Q: What chemical problem does this site pose?

A: The target, an ImmA/IrrE family metallo-endopeptidase from Oerskovia, presents a largely helical surface where nonpolar side chains mingle with charges and exposed backbone. A nanobody has to cover the oily parts without leaving polar groups buried and unpaired. The structures and binding effects described here all come from computation, not from experiment.

Q: The target sequence is: MYDLIEHAESLGLGVQFDDLGARHAHIRDDDVVVINDARSYLLQRAALAHECGHRAHRHVHAVGARETRQEWQADEYAANLLFGPGEYARAEGMYGPDIALLARELGVPARLVLAWRRAWSANLSRALLN

The starting nanobody is: QVQLVQSGGGLVQAGGSLRLSCAASVRLSSLFYMGWYRQAPGKQRELVADINILGYTYYADSGKGRFTISRDNAKNTVYLQMNRLKPEDTAVYYCHALTPYGSGTDAWGQGTQVTVSS

Computed backbone of the complex, before any changes:
């Protein structure tokens, strides 16, 4: 967690923890991310990494298709923050392509595995094959 | 347009050591990861080691225990320290980086030859 807090601070975010009921996190107008500490450690890390993604992309409130794209970008950021291509390749080699097993092995929510696969497939095409 | 400039490499006897360097044109804190790949003639390019934006490292089995990836944020440089080199480590080594912004923009270094003689 300390490593993610340092990263958030490098983006100009403060970090606080509180019980948020059903919400995972939110960003206050004073640039403080509040993380729901009633969630598991895994979910708290994922939520903070996701909010770092919104900040890094400088997202503002949006709805509809724009909101959907912002959420994809934030999840992609979070996945690449929490694991890398080597960790993913090791996990897939051990457990195959099953999303639930990969998510457990990588210690992240399944949506971040999906976000990483979407982004890495595009990057792999450019980086390794041509 | 991240640019990666490699240095180090060359010819070394088996059992020897080399340190590869890769300098980035941007701050390392603006990169998701930097990694080293290698490609021997007639083989596919393979991952050797990577280090992510949080400083966590990964090593492929081929170099685990012999290779160390590190970074110097003040110099915007990532290093691959290769110890106890074997003839099988002979390859062109490439530095690779991925940015956290945009559509998965990546960059490759120019490549450096590492030759390990028996």

Numbering runs sequentially along each chain, without an antibody scheme. What does the nanobody mutation S30G do?

A: Ser30, in CDR1, has no lasting contact with the target. Predicted binding is essentially unchanged. Glycine makes no steady contact either, so there is probably little at stake here, and the starting design remains the current lead.

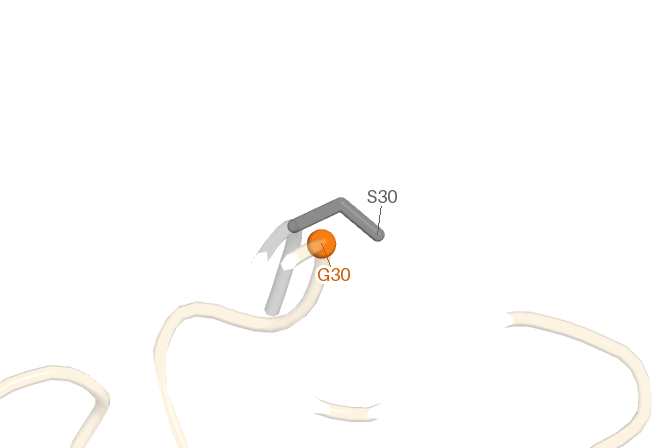
Close-up of S30G, with the old side chain gray, the new one orange and no target residue (otherwise blue) near enough to draw. The close-ups each come from a single predicted structure, whose polar contacts are dashed; some don't hold up in repeat predictions, and the text doesn't count them.

Q: What about D106M in CDR3?

A: Asp106 only grazes the target's Asn123, Arg126 and Ala127. The variant ranks about level and is not kept. Methionine rests against the target's Trp120 and Ala127, a reasonable nonpolar match that brings no evident benefit.

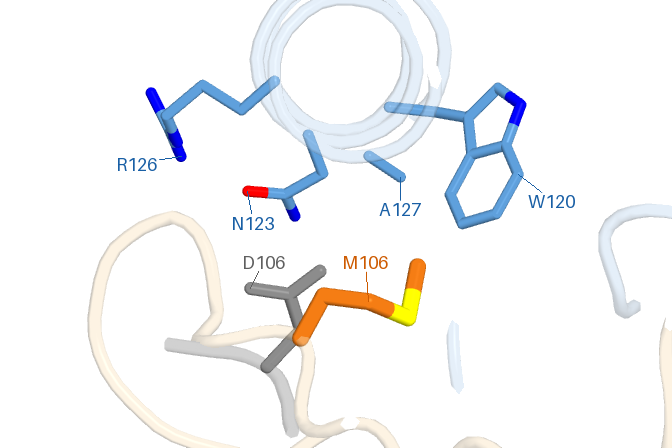
Close-up of D106M with target residues Trp120, Asn123, Arg126 and Ala127.

Q: And L54I in CDR2?

A: Leu54 lies against the target's Asp3, His7 and Leu81. Predicted affinity hardly moves, so leucine stays. Isoleucine keeps His7 and Leu81 but lets go of Asp3, suggesting that either branched hydrocarbon serves this patch.

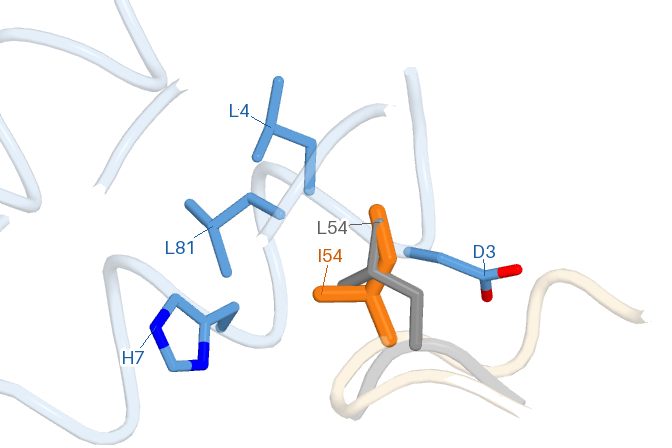
Close-up of L54I with target residues Asp3, Leu4, His7 and Leu81.

Q: What happens with D50E, also in CDR2?

A: Asp50 touches the target's Pro85 and hydrogen-bonds to the backbone of its Gly86. The predicted loss is large, and the mutation is dropped. The variant has no reliable modelled pose, so its contacts cannot be read. Perhaps the extra methylene pushes the carboxylate to a spot where it cannot find a partner.

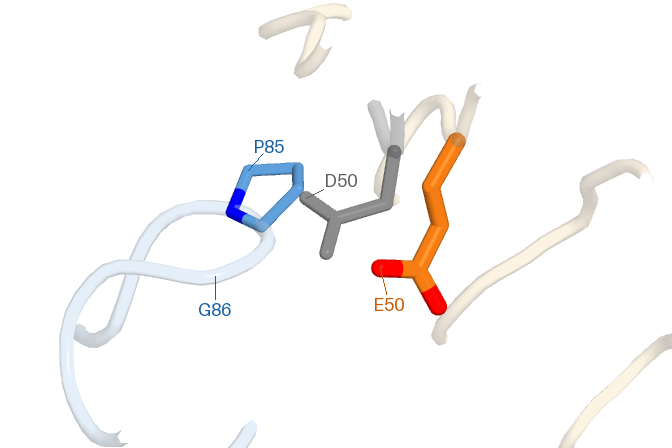
Close-up of D50E with target residues Pro85 and Gly86.

Q: How does Y56R fare?

A: Tyr56, in CDR2, hydrogen-bonds to the target's Asp3. Predicted binding is stronger, and this variant becomes the current lead. Arginine lies along the target's Glu87, forms a salt bridge with it and hydrogen-bonds to the backbone of the target's Leu82. That pairing plausibly outweighs two contacts lost elsewhere: nanobody Tyr33 with target Trp120, and nanobody Trp108 with target Ala127.

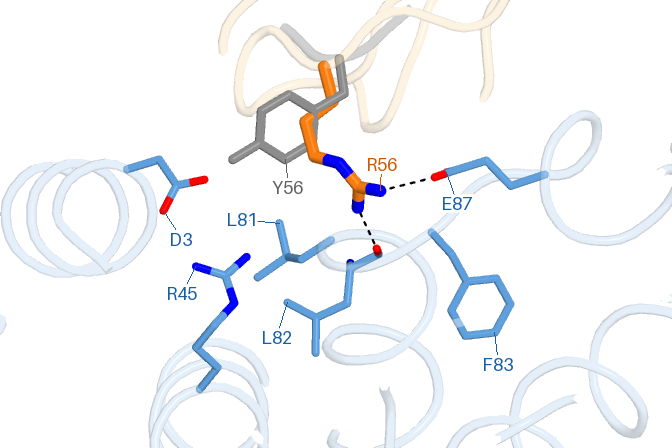
Close-up of Y56R with target residues including Asp3, Leu82 and Glu87.

Q: With Arg56 in place, what does F32S do?

A: Phe32, in CDR1, leans on the target's Tyr77 and Asn80. Computed binding holds steady, and the mutation is set aside. Serine reaches only Asn80, but new contacts elsewhere may compensate. The nanobody's Asn52 bonds to the target's Asn80 backbone, while its Ile53 and Leu98 meet the target's Leu81 and Trp120, respectively.

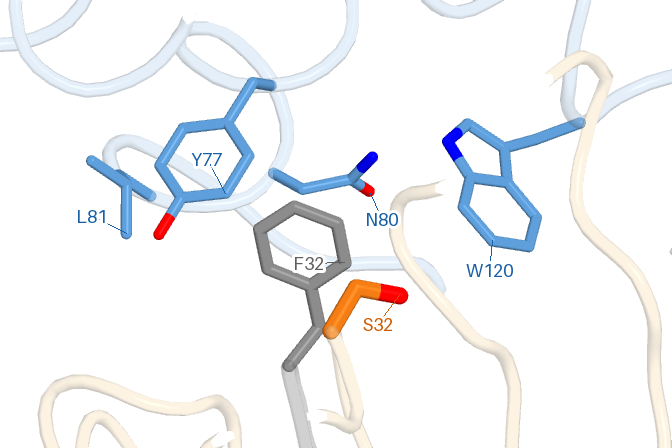
Close-up of F32S with target residues Tyr77, Asn80, Leu81 and Trp120.

Q: And F32L, replacing that same ring beside the target's Tyr77 and Asn80?

A: It ranks alongside the current lead, which keeps Phe32. Leucine touches both residues, though the pose shifts. The nanobody gains hydrogen bonds from Asn52 to the target's Asn80 backbone and from its Pro100 backbone to the target's His57. Position 32 apparently does not need an aromatic ring.

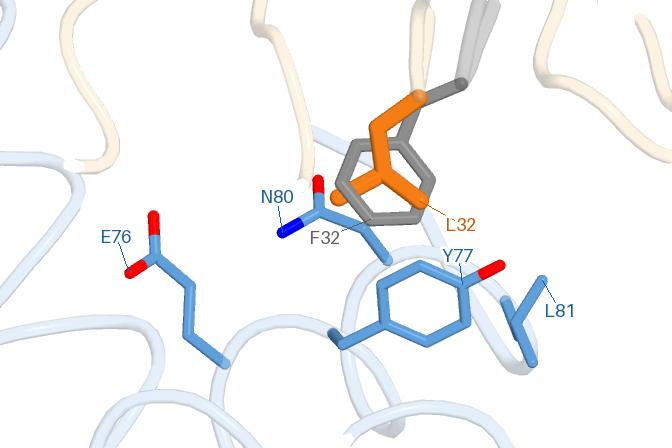
Close-up of F32L with target residues Glu76, Tyr77, Asn80 and Leu81.

Q: What comes of Y101P in CDR3?

A: Tyr101 sits against the target's Ala56 and His57. There is no clear predicted gain or loss, so tyrosine stays. Proline retains only His57, while the nanobody's framework Trp108 returns to the target's Ala127. The two changes may roughly cancel.

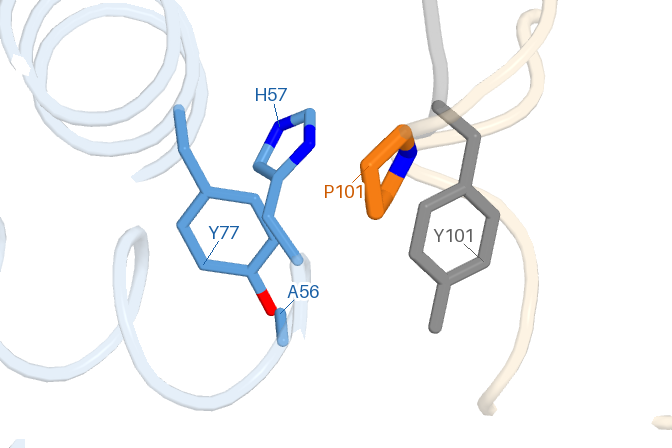
Close-up of Y101P with target residues Ala56, His57 and Tyr77.

Q: What about N52R in CDR2?

A: Asn52 hydrogen-bonds to the backbone of the target's Leu81. Computed binding goes up, and Arg52 joins Arg56 in the current lead. On the target, the new arginine bonds to the Leu82 backbone, rests on Phe83 and makes a salt bridge with Glu87. Its long chain and positive tip probably suit a spot offering a nonpolar surface, a backbone carbonyl and an acid together.

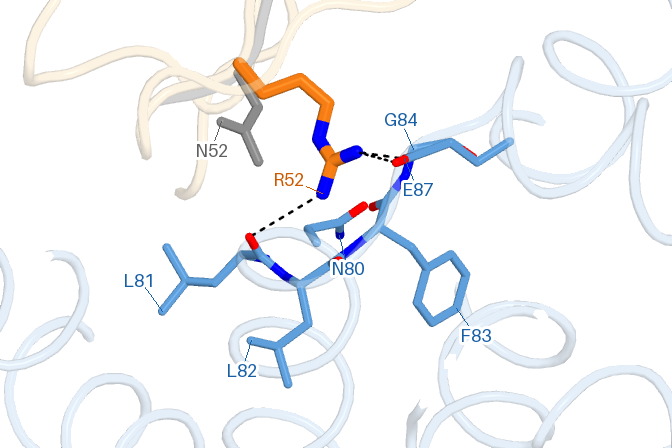
Close-up of N52R with target residues including Leu81, Leu82, Phe83 and Glu87.

Q: How does Y33M compare?

A: In the current lead, Tyr33 of CDR1 contacts the target's Pro85 and hydrogen-bonds to its Arg126. Predicted affinity is lower, so Tyr33 is retained. Methionine still meets Pro85 but lacks the hydroxyl for that bond. The nanobody's Leu54 and Tyr101 also lose the target's His7 and Ala56, respectively, which hints that tyrosine helps seat the wider interface.

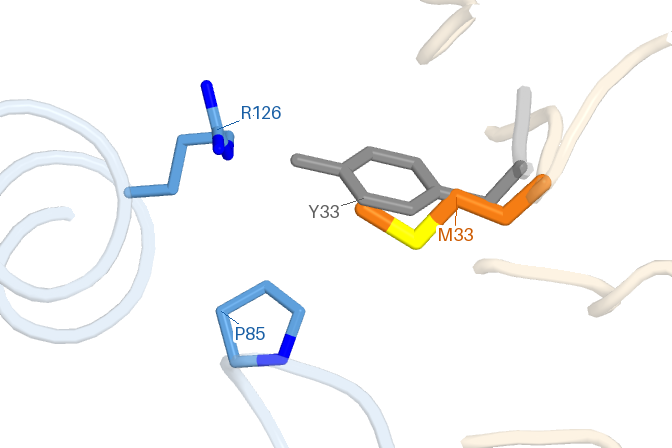
Close-up of Y33M with target residues Pro85 and Arg126.

Q: What if R52N and P100I come together?

A: Arg52 engages the target's Leu82, Phe83 and Glu87, and Pro100, in CDR3, touches its Tyr77. The pair ranks about the same and is not adopted. Asn52 returns to the target's Leu81 backbone, and Ile100 keeps Tyr77. Elsewhere, nanobody Asp50 regains its bond to target Gly86, nanobody Asp106 loses its packing against target Arg126, and nanobody Arg56 nears the like charge of target Arg45. Something may offset the loss of Arg52, but these contacts do not establish what.

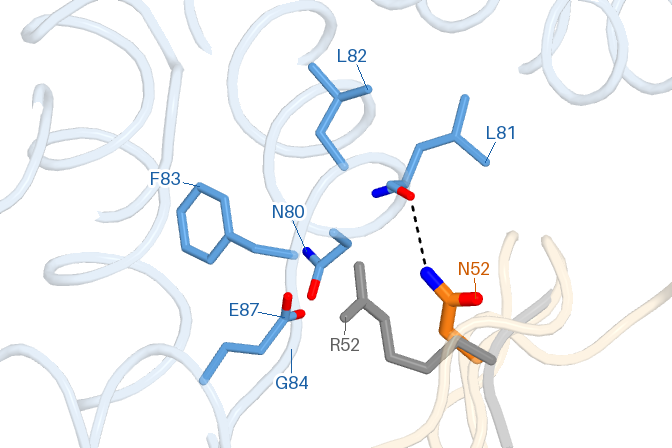
Close-up of R52N with target residues including Leu81, Leu82, Phe83 and Glu87.

Q: And P100A combined with D106W?

A: Pro100 rests on the target's Tyr77, while Asp106 now lies against its Arg126 in a salt bridge. The result is a predicted gain, and both mutations enter the current lead. Ala100 just brushes Tyr77, whereas Trp106 spreads across the target's Trp120, Asn123, Leu124 and Ala127. The nanobody's Leu98 moves from target Arg126 to Asn80, and its Gly102 backbone bonds to target His57. Broader nonpolar cover or a resettled CDR3 could be responsible, and neither mutation can be credited alone.

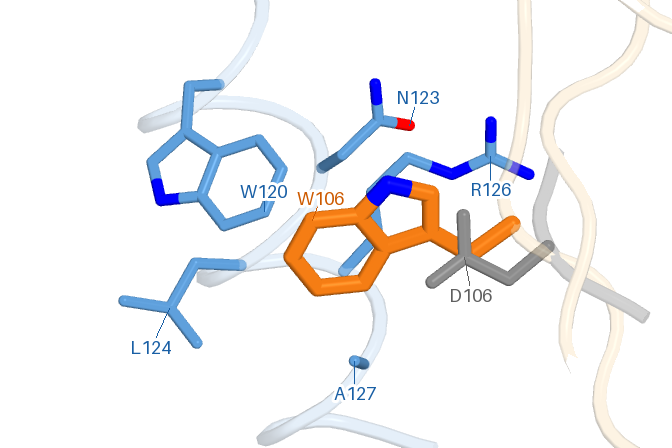
Close-up of D106W with target residues Trp120, Asn123, Leu124, Arg126 and Ala127.

Q: From there, what does W106L do?

A: Trp106 covers the target's Trp120, Asn123, Leu124 and Ala127. Predicted binding is much the same, and tryptophan stays. Leucine reaches only Trp120 and Asn123, so the full span of the indole ring seems dispensable.

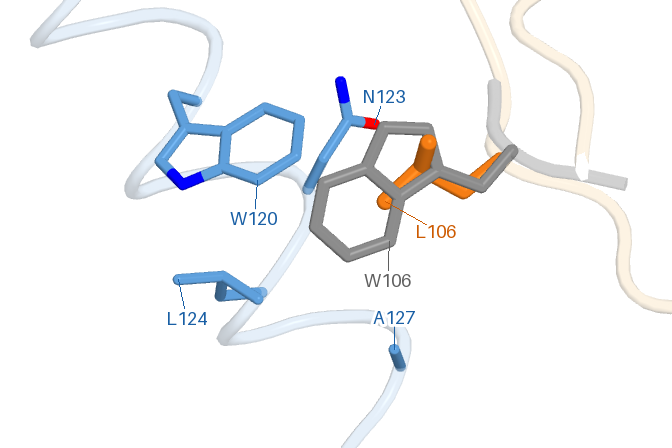
Close-up of W106L with target residues Trp120, Asn123, Leu124 and Ala127.

Q: What about Y58M in CDR2?

A: Tyr58 lies over the target's Gly86 and Arg90 and hydrogen-bonds to that arginine. This variant ranks lower and is discarded. Methionine touches the target's Gly86, Glu87 and Arg90 without the hydrogen bond, and the bond from nanobody Gly102 to target His57 disappears too. Nonpolar contact alone seems a poor substitute for tyrosine's ring and hydroxyl.

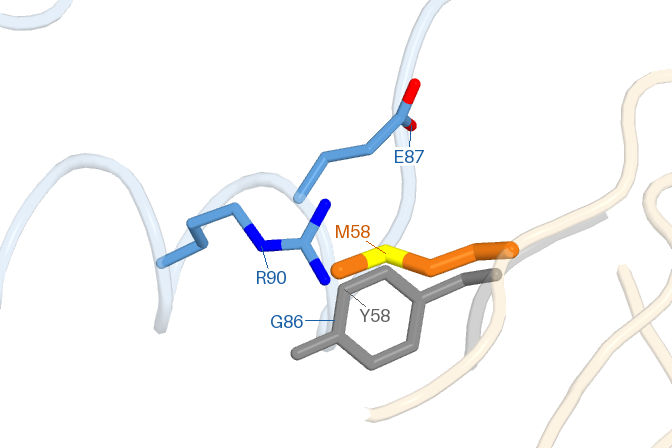
Close-up of Y58M with target residues Gly86, Glu87 and Arg90.

Q: And Y58F together with L98N?

A: Tyr58 has those same contacts with the target's Gly86 and Arg90, and Leu98, in CDR3, sits against its Asn80. Computed binding goes down, so neither mutation is kept. Phe58 meets the target's Gly86, Glu87 and Arg90 but makes no hydrogen bond. Asn98 scarcely reaches Asn80, and the nanobody's Trp106 loses the target's Leu124 and Ala127. A role for the hydroxyl would fit both variants at position 58, although L98N could account for this loss.

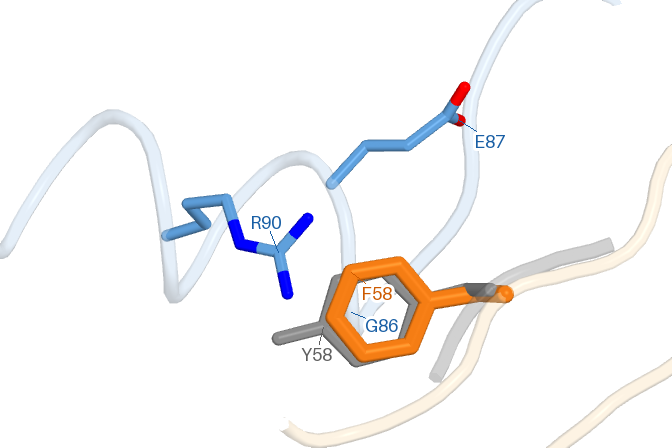
Close-up of Y58F with target residues Gly86, Glu87 and Arg90.

Q: What does D50M do?

A: In the current lead, Asp50 only skims the target's Pro85 and Gly86. Predicted affinity is higher, and the mutation is kept. Methionine settles against Pro85, and the nanobody's Arg52 adds a hydrogen bond to the target's Leu81 backbone. A flexible, uncharged chain probably suits the proline ring better than a poorly paired acid. Glutamate's large predicted loss fits that reading, though it arises in a different background.

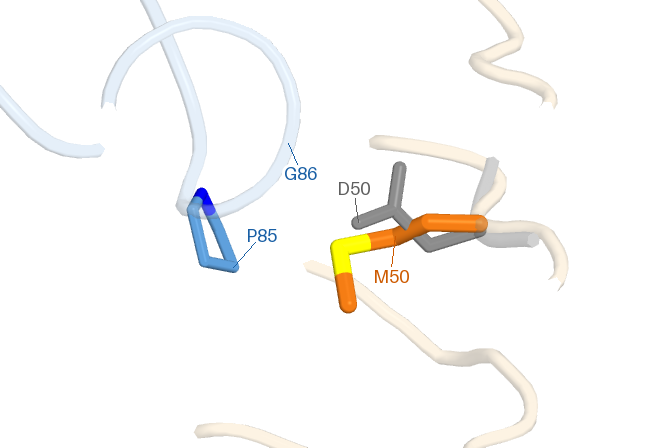
Close-up of D50M with target residues Pro85 and Gly86.

Q: Which design ranks highest overall?

A: The one carrying D50M, N52R, Y56R, P100A and D106W. It ranks far higher than the start, and its interface is predicted with confidence.

Its sequence is: QVQLVQSGGGLVQAGGSLRLSCAASVRLSSLFYMGWYRQAPGKQRELVAMIRILGRTYYADSGKGRFTISRDNAKNTVYLQMNRLKPEDTAVYYCHALTAYGSGTWAWGQGTQVTVSS

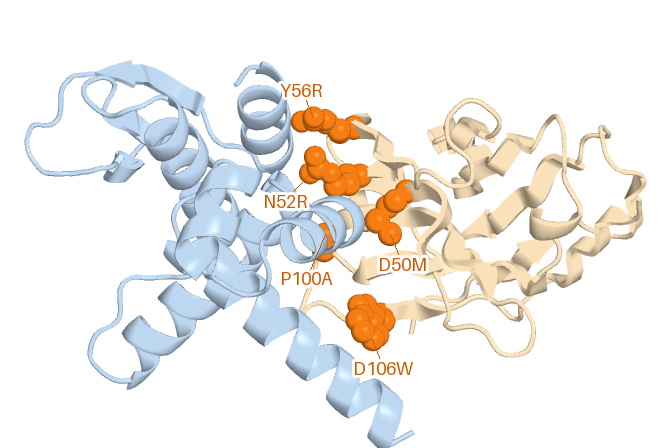
The whole final complex, with the target pale blue, the nanobody pale orange and side chains that differ from the start as orange spheres.

Q: What does this target want from a binder?

A: Around the target's Leu81 to Glu87, the predictions favor arginine at nanobody position 52 to pair with backbone and acid, and methionine at 50 against Pro85. Arginine at 56 brings a predicted gain on arrival but has no steady contact in the final model, so its lasting role is uncertain. Tyrosine is preferred at 33, beside the target's Pro85, and at 58, where it bonds to the target's Arg90 near a salt bridge from the nanobody's framework Asp61.

In CDR3, the predictions favor alanine at 100 together with tryptophan or leucine at 106, facing the target's Trp120 helix. The loop's backbone adds hydrogen bonds to the target's His57, Asn123 and Arg126. Leucine or isoleucine suits position 54, against the target's His7 and Leu81, while 30, 32 and 101 tolerate the replacements tried.

The predictions argue against glutamate at 50 above all, then against methionine at 33 or 58, and against combining Phe58 with Asn98.